# Variants of a minibinder against a Paracoccaceae NUDIX hydrolase

The binder covered a broad surface of its target, a NUDIX hydrolase from Paracoccaceae, running from a helix near the N-terminus across exposed strands to a group of loops bearing aromatic and charged side chains. All structures and binding changes described here were computed from modelled interfaces, not measured.

Target sequence: MKQSAVSSFLNYVGPVFKRPEFLQAAAFCTREGAKGPEVLMITSLTTKRWIVPKGWPMEGRSLAEAAQQEAWEEAGVEGRIDDEPLGSYTYRKTVRGGIPVTCRCYVYRLRVDALTKTFPEKGRRERIWMSPAAAASAVDEPELKALLRDLGKNGG

Starting binder sequence: MTREELLEQNLKDLGFLGQVVPDDPEKMERLAEFYVRVQEQPDDEAVLRAARRELLEIIREAFGDDGD

In silico complex, binder last:
Amino acid sequence: MKQSAVSSFLNYVGPVFKRPEFLQAAAFCTREGAKGPEVLMITSLTTKRWIVPKGWPMEGRSLAEAAQQEAWEEAGVEGRIDDEPLGSYTYRKTVRGGIPVTCRCYVYRLRVDALTKTFPEKGRRERIWMSPAAAASAVDEPELKALLRDLGKNGG
Amino acid sequence: MTREELLEQNLKDLGFLGQVVPDDPEKMERLAEFYVRVQEQPDDEAVLRAARRELLEIIREAFGDDGD
């Protein structure tokens, strides 16, 4: 099994895949502010960039459910998430000593009911409400900027 | 996910992982065993779901929980 399996797998890998792309789910956690909709932004753990809550898919859960779970784990968010994505964006993930990979994050709108004081990643990230325009300025990814700008236009 | 979507996603992630984690012979052998298992039983939803769980664990181990 071992040698023939590895040979079969390498033949599959070699000709087909030129650009690794891995799936993630992200949440736009929104509330209605005095000057229109706001979105909850957090910092990434290592580079401290402004991002939205996101993470890997979870077996047995939809992408929307995974995004909802990540919003709670990373930002203490409780709320109601839409089943349909707003869209997606890509970003590059750097691996220690490895090939950089692309992640594609499908984005789901989560209407926030509460922010909890105790949650898994409390104290590991900054957490702040921003207008869609401020959030778009704060993030790096062009497609994420576009999705955030669309949020401001739709009143969402 | 449907069974067809599970199969497609498993094969896609296997291919991508094969390209980015080849420095570790044990991980390569582990991926190859999953590839064979999935290819031998592409209609078995339990096999596809077990493979999906294992592949997601490998992804988390290789790249972490958060983007940089």

The 68-residue binder had three helices and an acidic tail. Helices 1 and 2 met target Phe9 and Tyr12, with helix 1 extending to target Pro20 and Phe22. Helix 3 covered target Phe22 and the loop from Trp56 to Glu59, while the tail reached target Leu45. Each step was built on, and compared with, the best design so far.

## Step 1: D66G

D66G, in the tail, left the binder about as likely to bind, by the model. Asp66 had formed a salt bridge with target Arg125 and hydrogen bonds with Leu45 and Lys93, but sat near the like-charged Glu74. Glycine instead bonded through its backbone to target Gln24 and Lys54. Gains and losses may have cancelled, and the starting design was retained.

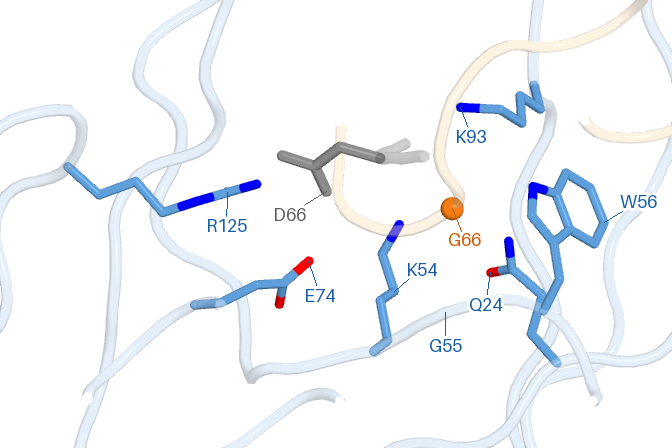
D66G, with the old side chain in gray, the new residue in orange, and target residues including Gln24, Lys54, Glu74 and Arg125 in blue. Here and below, any dashes link polar atoms that lie close in one sampled model; the text goes by what most predictions agree on, which may be fewer bonds.

## Step 2: F63L

With F63L in helix 3, the modelled interaction got stronger. Leucine preserved the phenylalanine's contacts with target Phe22, Trp56, Lys93, Val95 and Val101. Elsewhere, binder Asp68 gained contacts with target Thr47, and binder Gln19 lost a hydrogen bond. The smaller hydrophobic side chain may have fitted this site more comfortably, and it was carried forward.

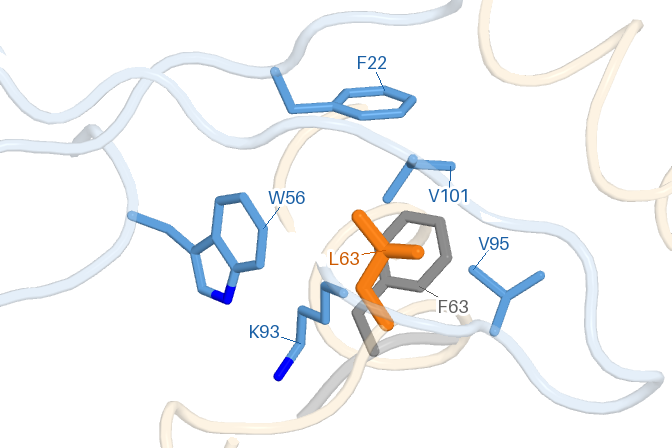
F63L among target Phe22, Trp56, Lys93, Val95 and Val101.

## Step 3: D66G

D66G, now combined with Leu63, made the design far less likely to bind, by the model. Asp66 had paired with target Arg125 while lying near Glu74, and without it no reliable binding arrangement emerged. The contacts did not explain the difference from step 1. Asp66 stayed.

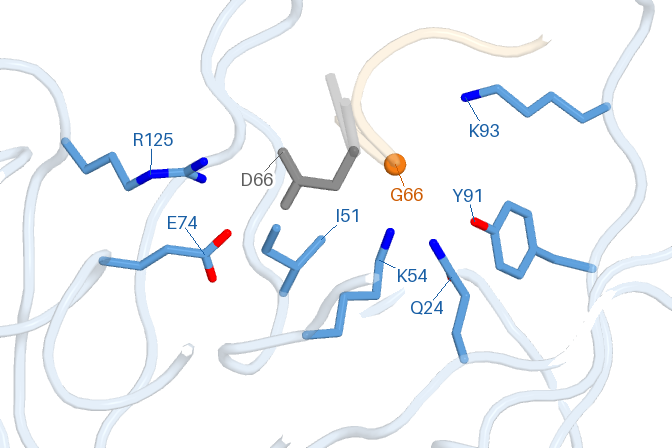
D66G near target Gln24, Lys54, Glu74 and Arg125.

## Step 4: L56F

After L56F in helix 3, the modelled interaction became much weaker. Leu56 had rested against target Pro57, Met58 and Glu59, whereas the variant could not be placed with confidence. A rigid aromatic ring was perhaps too bulky to lie against this loop, and leucine was kept.

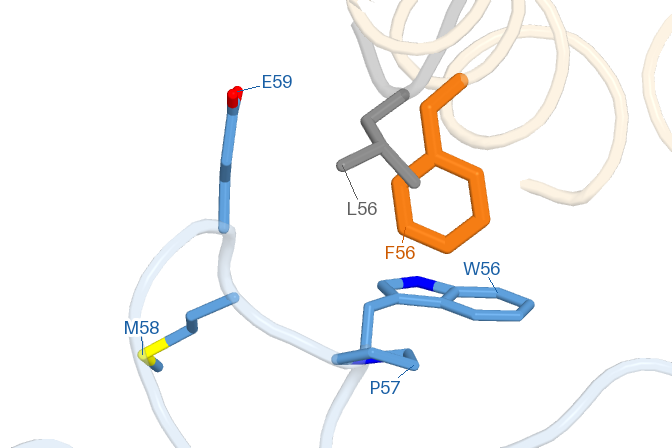
L56F beside target Trp56, Pro57, Met58 and Glu59.

## Step 5: F16N, E29R, Y35F, D66G

Together, F16N, E29R, Y35F and D66G left the binder much less likely to bind, by the model. Phe16 in helix 1 had covered target Pro20, Glu21 and Phe22. In helix 2, Glu29 had touched target Lys2, and Tyr35 had met target Ser8, Phe9 and Tyr12. The tail's Asp66 had paired with target Arg125. The variant's position was uncertain, and no single change could be blamed. None was kept.

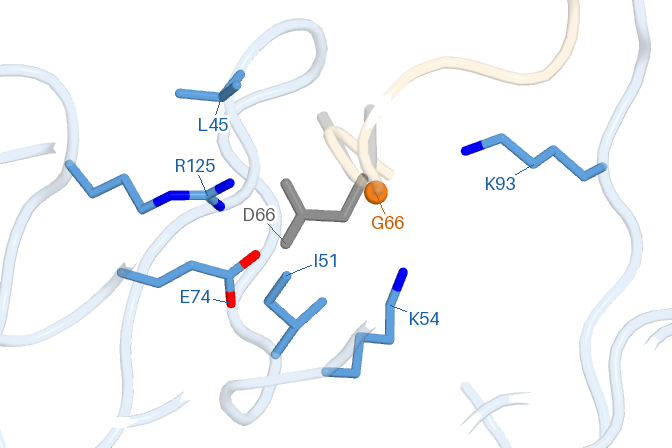
D66G with target Leu45, Lys54, Glu74 and Arg125.

## Step 6: G15K

G15K in helix 1 strengthened the modelled interaction. Glycine had only grazed target Tyr12 and Val13, while lysine lay against both, although binder Glu29 and Glu33 lost contact with target Lys2. The hydrocarbon portion of lysine probably covered nonpolar surface that glycine could not reach. Lys15 joined the best design so far.

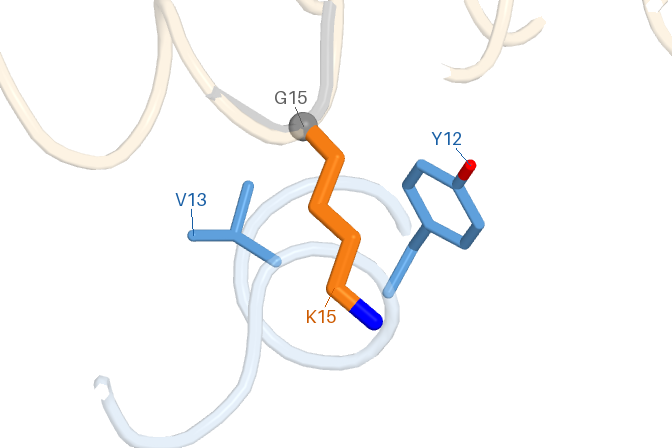
G15K next to target Tyr12 and Val13.

## Step 7: F16N, D66G

Pairing F16N with D66G made the modelled interaction far weaker. Binder Phe16 had contacted target Pro20, Glu21 and Phe22, and Asp66 at this stage leaned on target Leu45. No dependable complex was predicted for the variant, possibly because helix 1 and the tail both lost support. The pair was dropped.

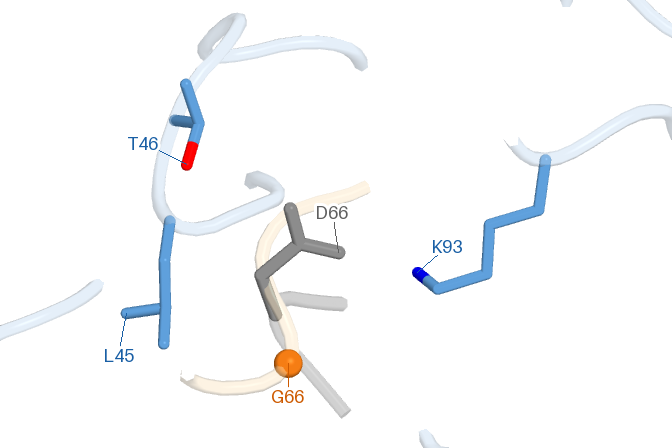
D66G beside target Leu45, Thr46 and Lys93.

## Step 8: L17P, A32I

The variant with L17P and A32I was far less likely to bind, by the model, and was discarded. Leu17 in helix 1 had touched target Phe22, and Ala32 in helix 2 had nestled against target Ala5, Val6 and Phe9. The new contacts could not be established. Proline may have disrupted its helix, or isoleucine may have crowded a closely packed site, but these effects were not separated.

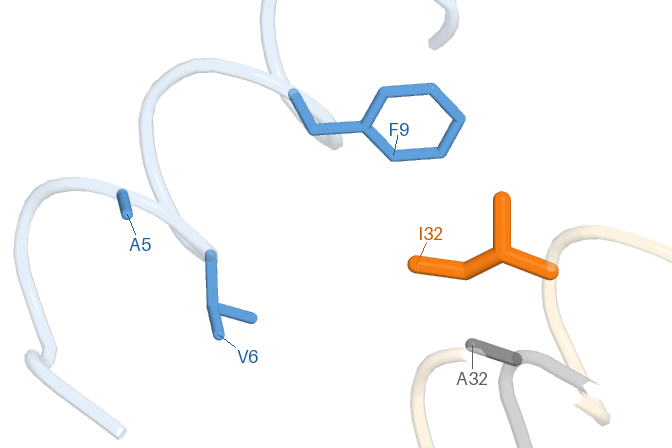
A32I facing target Ala5, Val6 and Phe9.

## Step 9: L17V, E61I

L17V in helix 1 and E61I in helix 3 weakened the modelled interaction. Valine still reached target Phe22, while isoleucine lost the glutamate's marginal contact with target Arg96. These small differences explained little, although both new residues were β-branched and may have suited the helices less well. Neither was retained.

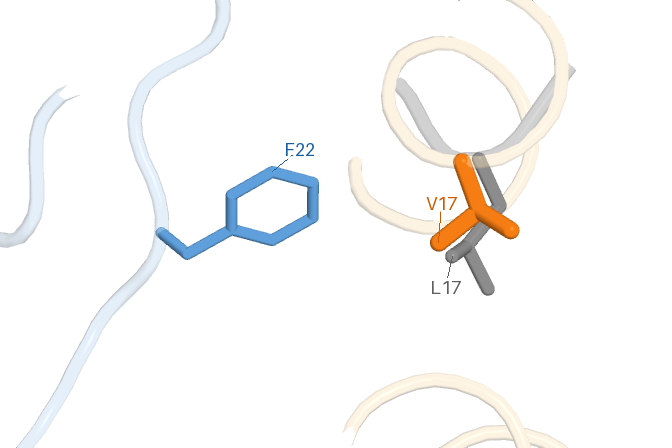
L17V beside target Phe22.

## Step 10: F16N

By the model, F16N alone made the binder much less likely to bind. It removed the ring that lay over target Pro20, Glu21 and Phe22, and the binder no longer had a well-defined placement. In this background, a small polar side chain apparently could not replace that packing. Phe16 remained.

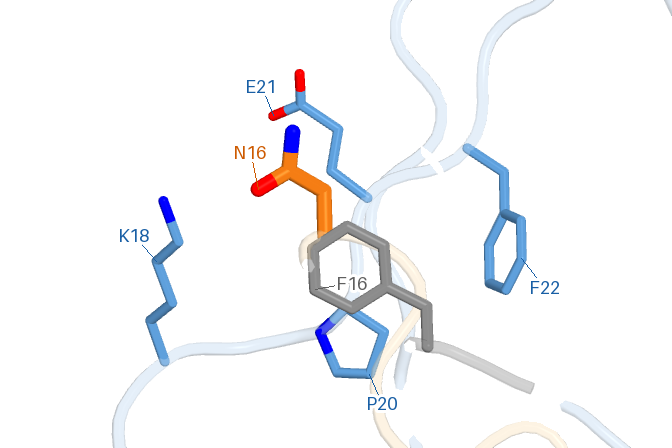
F16N overlaid on the earlier pose, with target Lys18, Pro20, Glu21 and Phe22.

## Step 11: F16N, P22V, M28W, V36T

When F16N was combined with P22V, M28W and V36T, the modelled interaction got stronger, and all four were carried forward. Asn16 touched target Pro20 and Phe22 and hydrogen-bonded to the backbone of Glu21, a natural role for an amide beside a strand. In the loop after helix 1, binder Val22 gave up the proline's contact with target Ile99. In helix 2, Trp28 reached target Val6 as well as Phe9 and Leu10, while Thr36 largely withdrew from target Ala5.

Binder Val20 also gained contacts with target Phe22 and Val95. Given step 10, the accompanying changes probably accommodated or compensated for asparagine, though none could be credited individually.

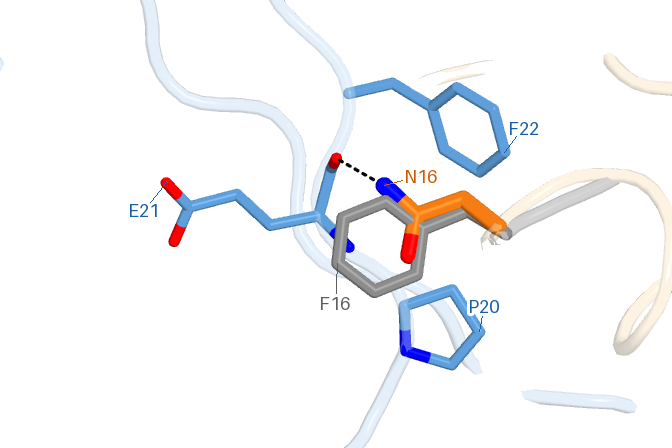
F16N with target Pro20, Glu21 and Phe22.

## Step 12: Q19W, W28F, L63W, D65L

Q19W, W28F, L63W and D65L produced a much weaker modelled interaction and were set aside. Binder Gln19 had met target Val16 and Pro20, Trp28 had covered the target's N-terminal helix, and Asp65 had skimmed target Trp56. Binder Leu63 had sat among target Phe22, Trp56, Lys93 and Val95. Tryptophan may have overfilled that site, in keeping with step 2, but there was no trustworthy arrangement to inspect and the other changes could have contributed.

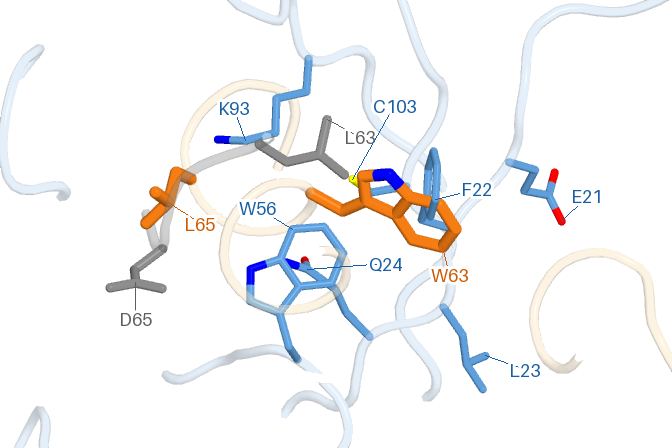
L63W and D65L overlaid on the earlier pose, near target Phe22, Gln24, Trp56 and Lys93.

## Step 13: Y35I, G67I

With Y35I in helix 2 and G67I in the tail, binding became far less likely, by the model. Tyr35 had lain against target Ser8, Phe9 and Tyr12, and the Gly67 backbone had bonded to target Arg49. The variant found no convincing position, perhaps through lost aromatic packing, a stiffer tail, or both. Neither change was adopted.

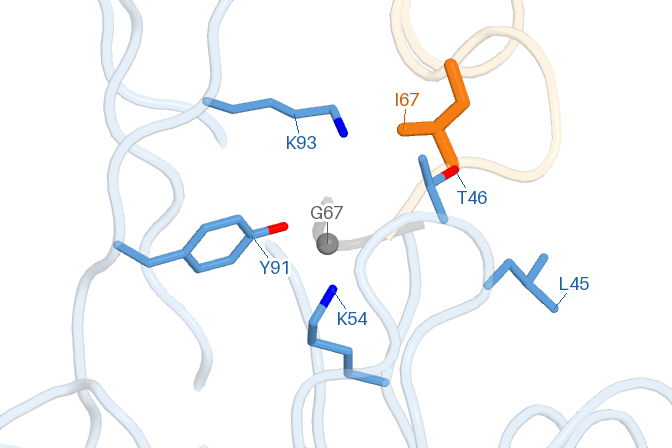
G67I overlaid on the earlier pose, near target Leu45, Thr46, Lys54, Tyr91 and Lys93.

## Step 14: W28M, D66G

W28M and D66G made the design more likely to bind, by the model, and both were kept. The restored Met28 held target Phe9 and Leu10 but did not reach Val6. Gly66 traded the aspartate's contacts, including its salt bridge with target Arg125, for backbone hydrogen bonds to target Gln24 and Lys54. Binder Ala32 regained contact with target Ala5, and binder Leu63 with target Val101.

Glycine's flexibility may have let the tail settle in this background, although it had not helped earlier and was not isolated from W28M here. Charge relief was at best partial, since binder Asp65 now approached target Glu74.

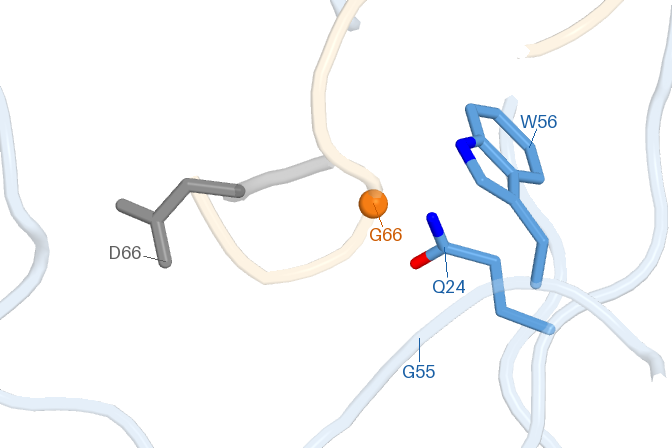
D66G with the old binder overlaid on the new pose, near target Gln24, Gly55 and Trp56.

## Step 15: D13A

D13A in helix 1 gave a weaker modelled interaction. Asp13 had only brushed target Phe22, and alanine made no consistent target contact, so the interface offered little explanation. Asp13 was retained.

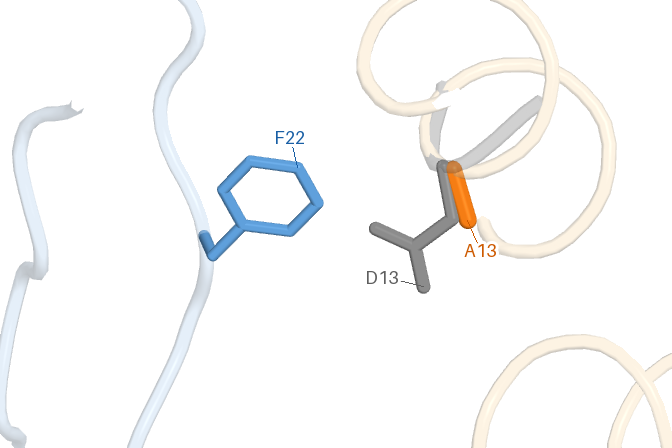
D13A near target Phe22.

## Step 16: D13N, Q19M, V22M, D68P

The combination of D13N, Q19M, V22M and D68P was much less likely to bind, by the model, and was not kept. Binder positions 13 and 22 remained peripheral, and Met19 touched target Val16 and Pro20 as glutamine had. The clearest loss was in the tail, where Asp68 had hydrogen-bonded to target Leu45 and Thr46, while proline only glanced off target Ser44, Ile51 and Lys54. Losing that anchor was a plausible cause, though it was not tested alone.

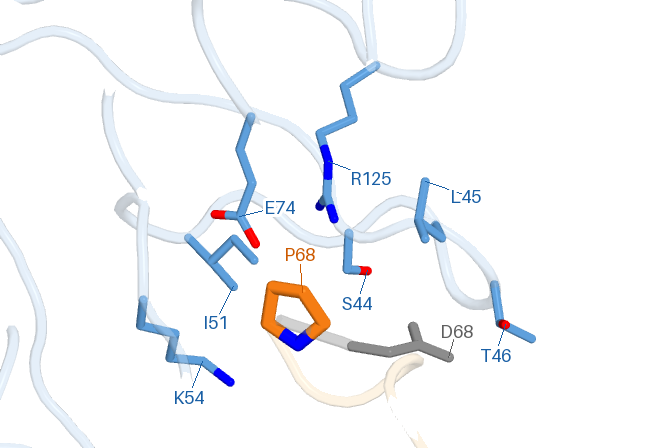
D68P among target Ser44, Leu45, Thr46, Ile51 and Lys54.

## The final design and the target's preferences

The best design overall came from step 14 and was far more likely to bind than the start, by the model. It carried G15K, F16N, P22V, V36T, F63L and D66G, and its interface was predicted with confidence.

Final binder sequence: MTREELLEQNLKDLKNLGQVVVDDPEKMERLAEFYTRVQEQPDDEAVLRAARRELLEIIREALGDGGD

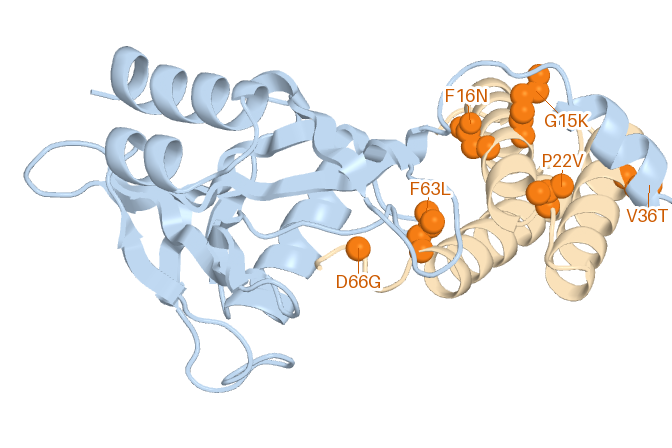
The final complex, with the target in pale blue, the binder in pale orange, and side chains differing from the start as orange spheres.

The predictions favored nonpolar coverage of two target patches. Around target Phe9 and Tyr12, this came from binder Leu11, Leu14, Met28 and Leu31, together with a small Ala32, an aromatic Tyr35 and the long side chain of Lys15. Around target Phe22 and Trp56, it came from binder Leu17, Val20, Ile59 and Leu63, with leucine preferred to phenylalanine at 63. Binder position 16 accepted an aromatic ring or, only alongside the changes of step 11, a hydrogen-bonding asparagine.

At the edges, the favored design placed Leu56 on the target loop containing Glu59 and paired that acid with Arg49 and Arg53. Its tail offered backbone hydrogen bonds from Gly66 and Gly67 and a polar anchor at Asp68. The predictions disfavored phenylalanine at 56 and alanine at 13. Less directly, they argued against proline at 17 or 68 and added bulk at 32, 63 or 67. They supported F16N and D66G only in particular combinations, so neither was a safe change to transfer on its own.